Scientist: The target is a putative pterin-4-alpha-carbinolamine dehydratase from Actinomycetes, possibly a single domain of it: MPELLSQDTIENRLAELEDWHYRDSAVHKTWKLKGFLTAMSFANAIAHLANEADHHPDLSVHDYNRLTVRITTHSAGGVTENDLTMAERIERLRHGG

The starting nanobody, numbered sequentially like the target, is: QVQLQESGGGLVQAGGSLRLSCAASGRTDSINTMGWFRQAPGKEREFVAAIYWSSGITKYVDSVKGRFTISRDNSKNTVYLEMNSLKPEDTAVYYCGASKAITLGPNSIDLFDYWGQGTQVTVSS

A model of the two together, with the target as the first chain:
Amino acid sequence: MPELLSQDTIENRLAELEDWHYRDSAVHKTWKLKGFLTAMSFANAIAHLANEADHHPDLSVHDYNRLTVRITTHSAGGVTENDLTMAERIERLRHGG
Amino acid sequence: QVQLQESGGGLVQAGGSLRLSCAASGRTDSINTMGWFRQAPGKEREFVAAIYWSSGITKYVDSVKGRFTISRDNSKNTVYLEMNSLKPEDTAVYYCGASKAITLGPNSIDLFDYWGQGTQVTVSS
């Protein structure tokens, strides 16, 4: 069973990530992208990562060019190492337009 | 449910120092981040600095790094902004904010749930 991270651990890990936030037992980030197709393309890249990792965030493309990613571990009832690792992997994908 | 009260603003000459305080009261046990934002006339409110309540980790906007220090006193539910080497560009109303989120940085403003009324800081040349 994945272990819930302490608040101090979440704080330390999020301090090293840009614009990731913790609220409501999940970590979140929203990107504003060039357009709808760019947002959908990034969402699709994340979907491939999620299948590889067998860990699936919530994804929302909204307001034309925004993508929100929400990551939590439902079986643990909150944020685990798997969630922060996924956030870090998503950041490594996101270095282009 | 959370009330924030700023103090410590005023008029100071360039190169001078001020210390702002923000006391939180009410249901403060849900607050994870406190911070300072500022708004100059005709401009949008902008991030200055924030601190995580539990760990004390801080973040600053680049224009104040090395000059401003945010700190907290958990026993008094109070956050401070020590402002040194003040410049005319620092003139603004400074707002204390509190957030239920763990959130830092320039894009965090919409995650702040509670705001004080603001305190004026004026830096004369």
């Amino acid at each position: 069973m994945p272990e819930l991270l302490s608040q101090d651990t979440i704080e330390n890990r999020l301090a090293e990530l840009e614009d990731w936030h913790y609220r409501d037992s999940a970590v979140h980030k929203t990107w504003k992208l060039k357009g709808f197709l760019t947002a959908m393309s990034f969402a699709n890249a994340i979907a491939h990562l999620a299948n590889e990792a067998d860990h699936h965030p919530d994804l929302s493309v909204h307001d034309y060019n925004r993508l929100t990613v929400r990551i939590t571990t439902h079986s643990a009832g909150g944020v685990t190492e798997n969630d922060l690792t996924m956030a870090e992997r998503i950041e490594r994908l996101r270095h282009g337009g | 449910q959370v009330q924030l009260q700023e103090s410590g603003g005023g008029l100071v000459q360039a190169g001078g120092s001020l210390r702002l305080s923000c006391a939180a009261s009410g249901r403060t046990d849900s607050i994870n981040t406190m911070g300072w934002f500022r708004q100059a006339p005709g401009k949008e409110r902008e991030f200055v600095a924030a601190i995580y309540w539990s760990s004390g980790i801080t973040k600053y906007v680049d224009s104040v790094k090395g000059r401003f220090t945010i700190s907290r006193d958990n026993s008094k539910n109070t956050v401070y902004l020590e402002m040194n080497s003040l410049k005319p560009e620092d003139t603004a109303v400074y707002y204390c904010g509190a957030s239920k989120a763990i959130t830092l940085g320039p894009n965090s403003i919409d995650l702040f749930d509670y705001w004080g009324q603001g305190t004026q800081v004026t830096v004369s040349s």

Colleague: Every structure and binding outcome here is predicted by computation, not measured.

Scientist: Does N32L/L104F/L111F hold the target more firmly than the starting design?

Colleague: Yes, more firmly by prediction, so it becomes the parent. In CDR1, position 32 trades a hydrogen bond to target Q7 for packing against target Y22. In CDR3, F111 keeps its contact with target H21 and backbone bond to R23, and adds packing on R23, while F104 only grazes the target. In CDR2, binder S54 and K59 gain hydrogen bonds to target E11 and A15. More buried nonpolar surface may help, but no single edit can take the credit.

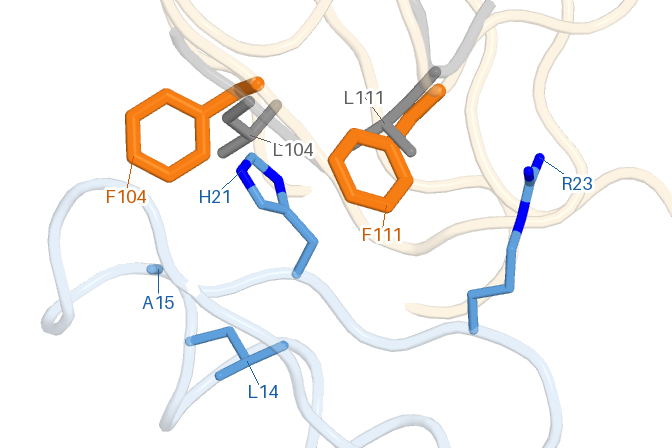
L111F and L104F near target L14, A15, H21 and R23, with old side chains gray, new ones orange and target residues blue. These views use one predicted model apiece and draw its polar contacts as dashes; the text counts only contacts that most of the models share.

Scientist: Should I worry about S55G/T103V?

Colleague: Yes, predicted binding is far worse, with no reliable pose. In the parent, S55 hydrogen-bonds to E11 on the target's helix, and T103 to H21 on its strand. Glycine has no side chain, and valine replaces threonine's hydroxyl with a methyl, so either lost hydroxyl could matter.

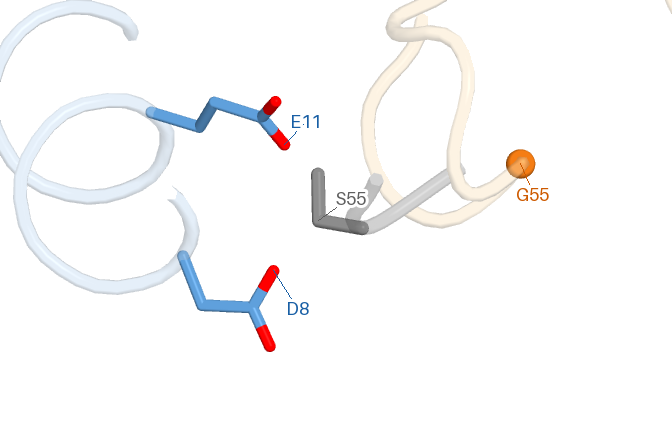
S55G laid onto the parent's pose, beside target D8 and E11.

Scientist: How does binding shift, if at all, with I102H/T103R?

Colleague: It shifts sharply downward in the prediction, and the binder cannot be placed with confidence. The parent's I102 nestles among target I10, E11, L14 and Y22, and pairs backbone to backbone with Y22. A polar ring probably suits that largely greasy patch poorly, and arginine may be too long to replace T103 against target H21.

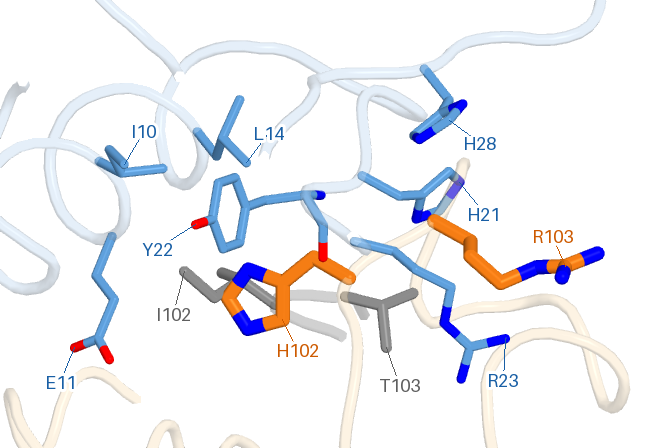
I102H and T103R overlaid on the parent's pose, near target I10, E11, L14, H21, Y22 and R23.

Scientist: Should K59E/K100R/F111I bind worse than the parent?

Colleague: Yes, it is expected to bind far worse. Binder K59 hydrogen-bonds to the backbone of target A15, whereas glutamate cannot donate that bond and makes no steady contact. I111 gives up packing on target R23, and binder T103 loses target H21, though A101 now touches it. Position 100 in CDR3 stays marginal, so the other edits seem likelier causes.

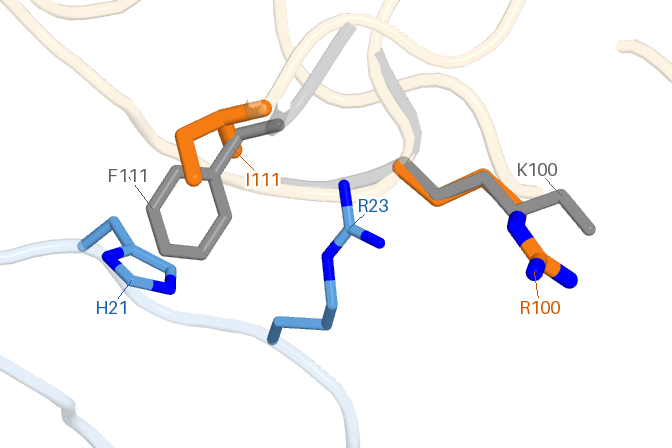
F111I and K100R beside target H21 and R23.

Scientist: Does K59I/T103S/N107R help or hurt?

Colleague: It hurts predicted binding. I59 still rests on target A15 but loses the hydrogen bond, while S103 preserves the bond to target H21. In CDR3, R107 keeps contact with target D19 and reaches T30's backbone, but lies near the like charge of target R66. Binder F104 gains packing and F111 loses some. The missing bond or the repulsion could explain the drop.

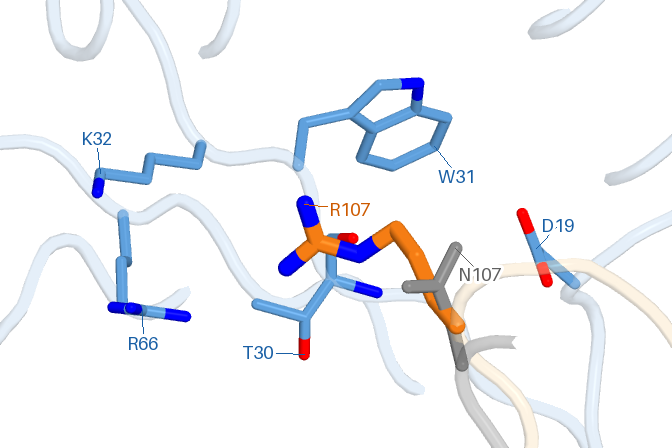
N107R among target D19, T30, W31, K32 and R66.

Scientist: Is the target held more firmly with Y52N/F104W/F111L?

Colleague: No, about as firmly in the model, so the parent stays. In CDR2, N52 touches target E11 as tyrosine does, and L111 retains the contacts with target H21 and R23. The larger W104 settles against target L14 and A15 without a net gain. Neither 52 nor 111 seems to require an aromatic ring.

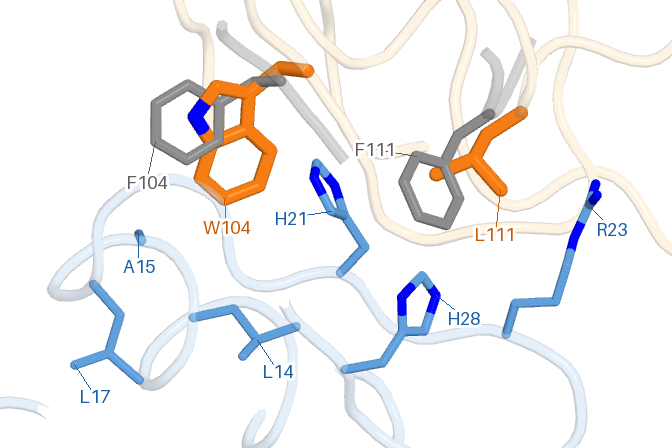
F111L and F104W with target L14, A15, L17, H21, R23 and H28.

Scientist: Is N107R on its own a risk to binding?

Colleague: No, it seems to leave predicted binding alone, and the parent is unchanged. Asparagine's hydrogen bond to target D19 gives way to salt bridges with both E18 and D19. The charge suits this acidic loop, but exposed salt bridges compete with water, which may explain the lack of gain.

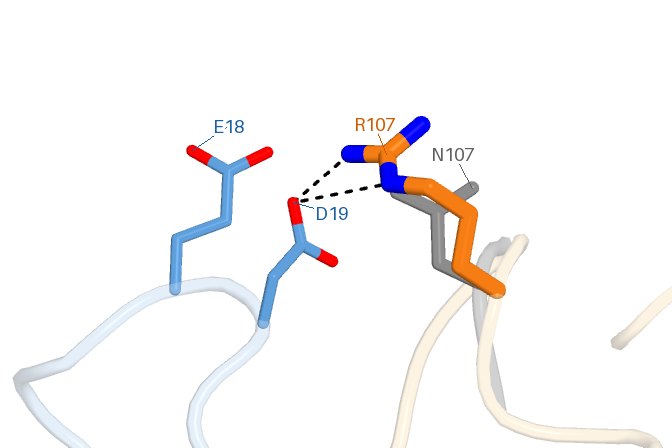
N107R beside target E18 and D19.

Scientist: Which way does S55H/I102E/F111N move binding?

Colleague: Far downward by prediction, with no trustworthy pose. Glutamate puts a charge where I102 meets target I10, L14 and Y22, and close to the acidic E11. Histidine may not fit serine's place against E11, and asparagine offers less surface to target H21 and R23. Any of these could contribute.

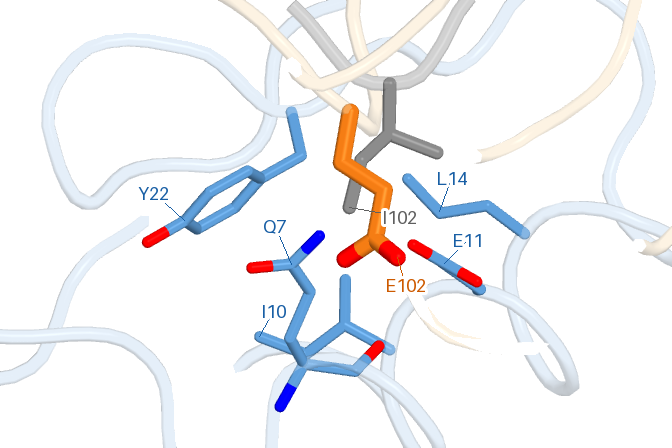
I102E superimposed on the parent's pose, among target Q7, I10, E11, L14 and Y22.

Scientist: Would N107R/F111L bind worse than the parent?

Colleague: No, it should bind better by prediction, and it becomes the parent. R107 again bridges to target E18 and D19. The restored L111 keeps its backbone bond to target R23 and packs on H21 and H28, rather than H21 and R23. Since N107R alone changes little, leucine appears to tip the balance, at least alongside arginine, perhaps by fitting the target's strands better.

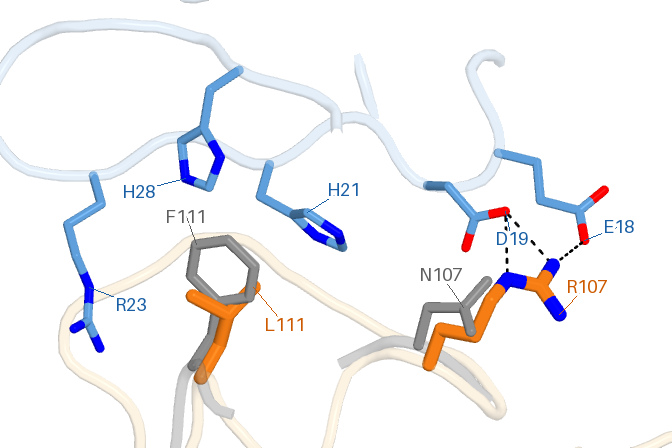
F111L and N107R with target E18, D19, H21, R23 and H28.

Scientist: Does F104Y help or hurt?

Colleague: Neither, in the model, so F104 stays. Tyrosine brushes target L17 and E18 as well as L14, A15 and H21, but its hydroxyl gains no hydrogen bond. Binder R107 also loses its packing on target D19, with no evident cost.

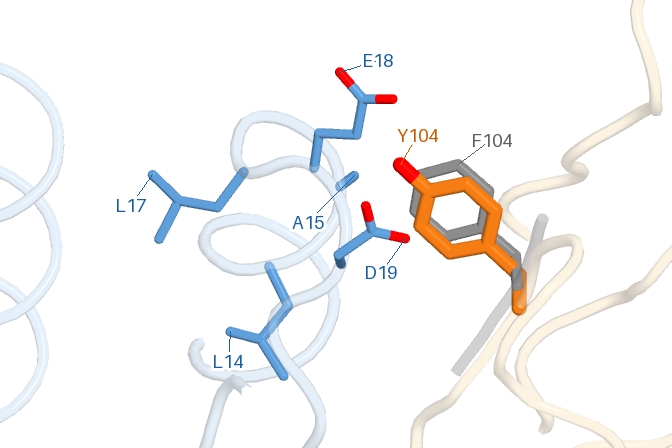
F104Y near target L14, A15, L17, E18 and D19.

Scientist: I'm curious whether L32F/I102T gives a firmer hold.

Colleague: No, the predicted hold is far weaker, and no dependable pose emerges. Both L32 and I102 lean on target Y22 in the parent. Threonine is branched like isoleucine but smaller and polar, so it probably covers target I10 and L14 poorly, while phenylalanine may crowd Y22.

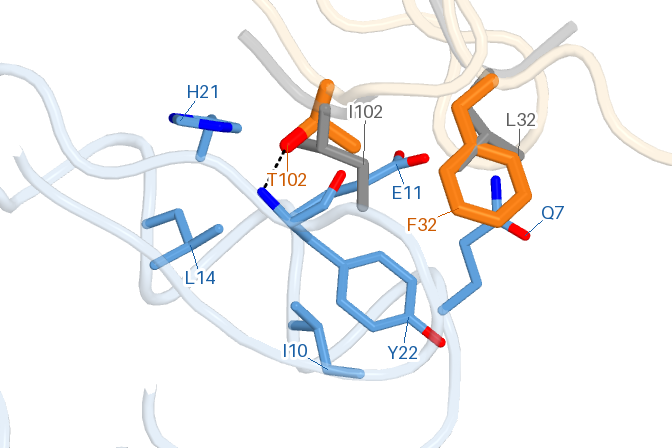
I102T and L32F near target Q7, I10, E11, L14, H21 and Y22.

Scientist: Is L32Y/Y52R cause for concern?

Colleague: Yes, binding is predicted to worsen greatly, and the pose is uncertain. The parent has L32 against target Y22, and Y52 against E11 and A15. Arginine might seem a match for E11, but that residue already has hydrogen-bond partners in binder S54 and S55. A ring at 32 may also be too bulky, though neither ring is tested alone.

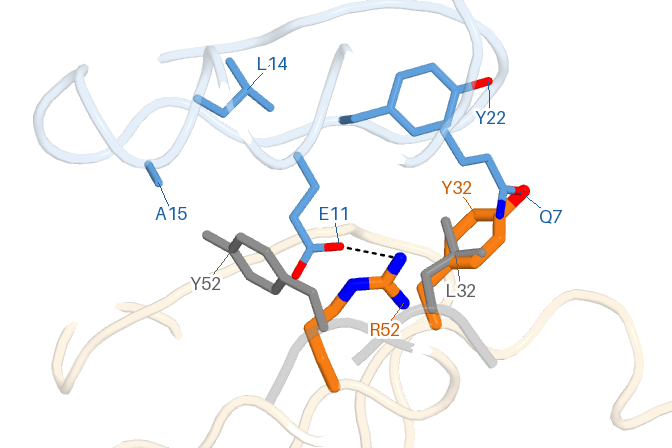
Y52R and L32Y near target Q7, E11, L14, A15 and Y22.

Scientist: What shift comes with S54Y/R107L/L111T?

Colleague: A steep predicted decline, without a credible pose. Tyrosine adds bulk where S54 meets target Q7 and E11. Leucine cannot form R107's salt bridges, and threonine offers less nonpolar surface to target H21 and H28. These effects cannot be separated.

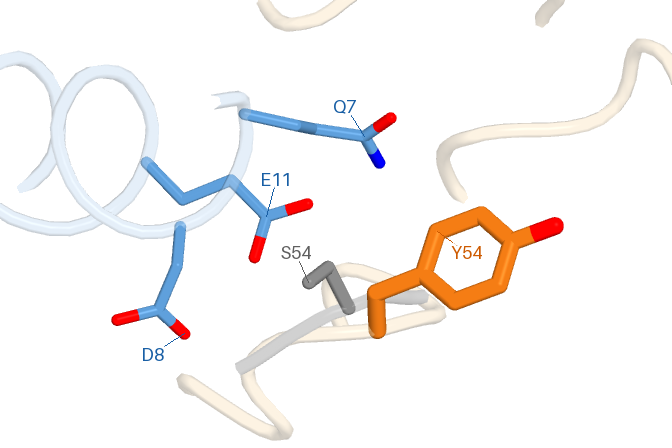
S54Y placed on the parent's pose, beside target Q7, D8 and E11.

Scientist: Should S54R/S55T/R107G fall below the parent?

Colleague: No, its predicted binding is about the same, and the parent stands. R54 adds a salt bridge to target D8, and T55 retains serine's hydrogen bonds to target E11. G107 has no lasting contact with the target. Gains on the helix may offset that loss, or the salt bridges from 107 may simply be worth little.

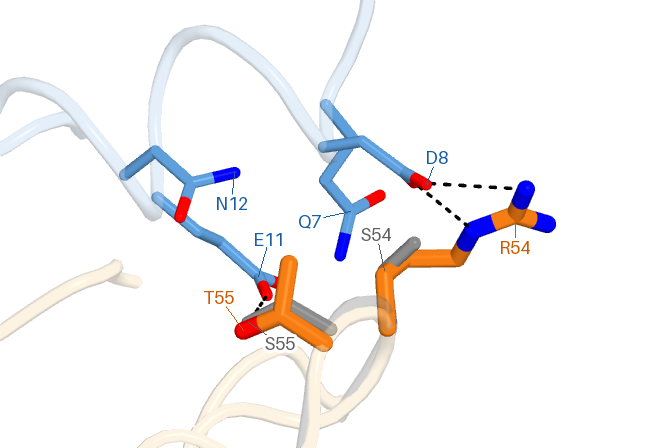
S54R and S55T beside target Q7, D8, E11 and N12.

Scientist: Does Y52L help or hurt?

Colleague: It helps predicted binding and gives us a new parent. Leucine keeps the contact with target E11 but drops the one with A15. Meanwhile binder F104 packs against target L14 and A15, and S54 against D8. The smaller side chain may let its neighbors settle onto the helix, although an earlier design with N52 and other edits shows no gain.

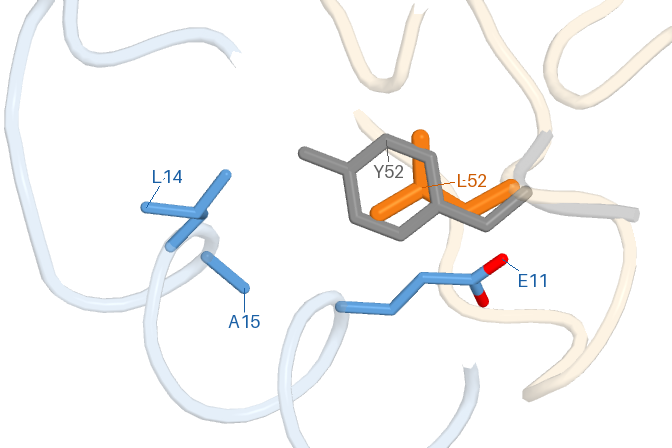
Y52L near target E11, L14 and A15.

Scientist: Does K100R tighten the hold?

Colleague: No, the modelled hold is about as firm, so K100 stays. Lysine hardly reaches target R23, and arginine brings a like charge close to it without an apparent penalty. This position seems peripheral.

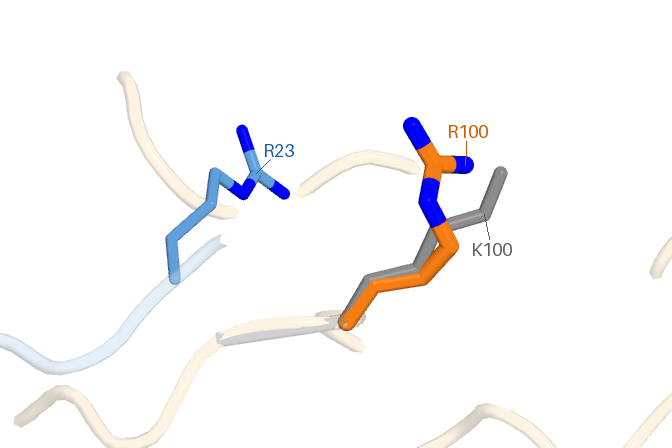
K100R beside target R23.

Scientist: Should I be uneasy about L32V/S54H/K100Q?

Colleague: Yes, binding is predicted to worsen. The shorter V32 touches target Q7 instead of Y22. H54 gains a hydrogen bond to Q7 and keeps its backbone bond to E11, but loses target D8. Q100 remains marginal, so the lost packing on Y22 or D8 is a plausible cause.

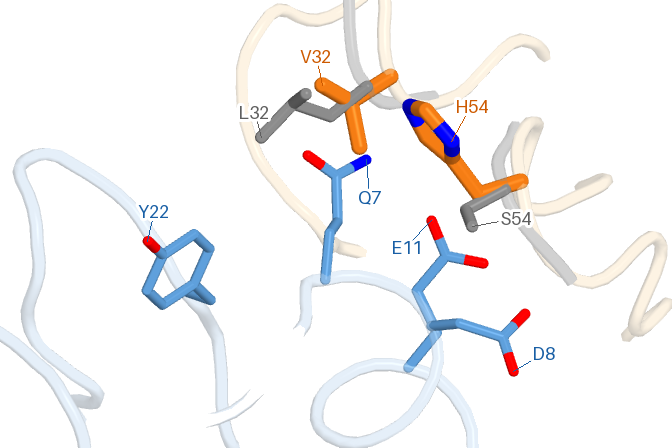
S54H and L32V with target Q7, D8, E11 and Y22.

Scientist: Which design is best overall?

Colleague: The one carrying N32L/Y52L/L104F/N107R, with leucine back at 111. It has a confidently modelled interface and is predicted to bind far better than the start. Its sequence is: QVQLQESGGGLVQAGGSLRLSCAASGRTDSILTMGWFRQAPGKEREFVAAILWSSGITKYVDSVKGRFTISRDNSKNTVYLEMNSLKPEDTAVYYCGASKAITFGPRSIDLFDYWGQGTQVTVSS

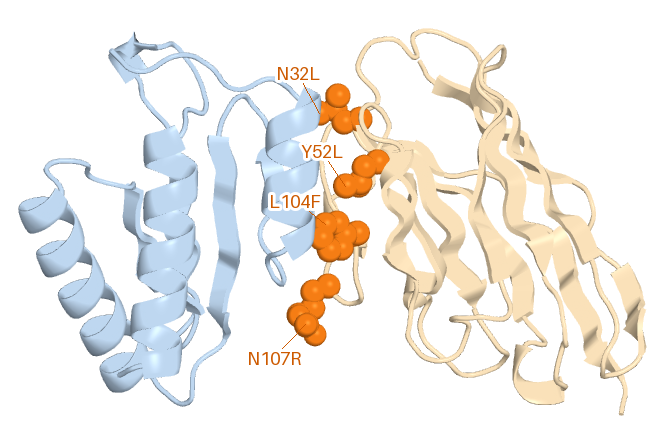
The final complex, with the target pale blue, the binder pale orange and side chains that differ from the start as orange spheres.

Scientist: So what does this target want from a binder?

Colleague: The predictions favor nonpolar side chains of moderate size across its helix and neighboring strand. Binder I102 looks central, covering target I10, L14 and Y22. Leucine suits 32 against target Y22, 52 against E11, and 111 against H21 and H28. An aromatic residue at 104 can cover target L14 and A15.

Around these, they favor small hydroxyl side chains at 55 and 103 for target E11 and H21, and lysine at 59 for the backbone of A15. Binder D113 pairs with target R23, though it is never varied. Arginine at 107 complements target E18 and D19 but seems dispensable, and position 100 tolerates lysine or arginine.

The predictions argue against polar or charged residues at 102, rings at 32, small polar residues at 111, and losing K59 or the hydroxyls at 55 and 103. Each warning comes from combined edits, so the individual costs remain uncertain.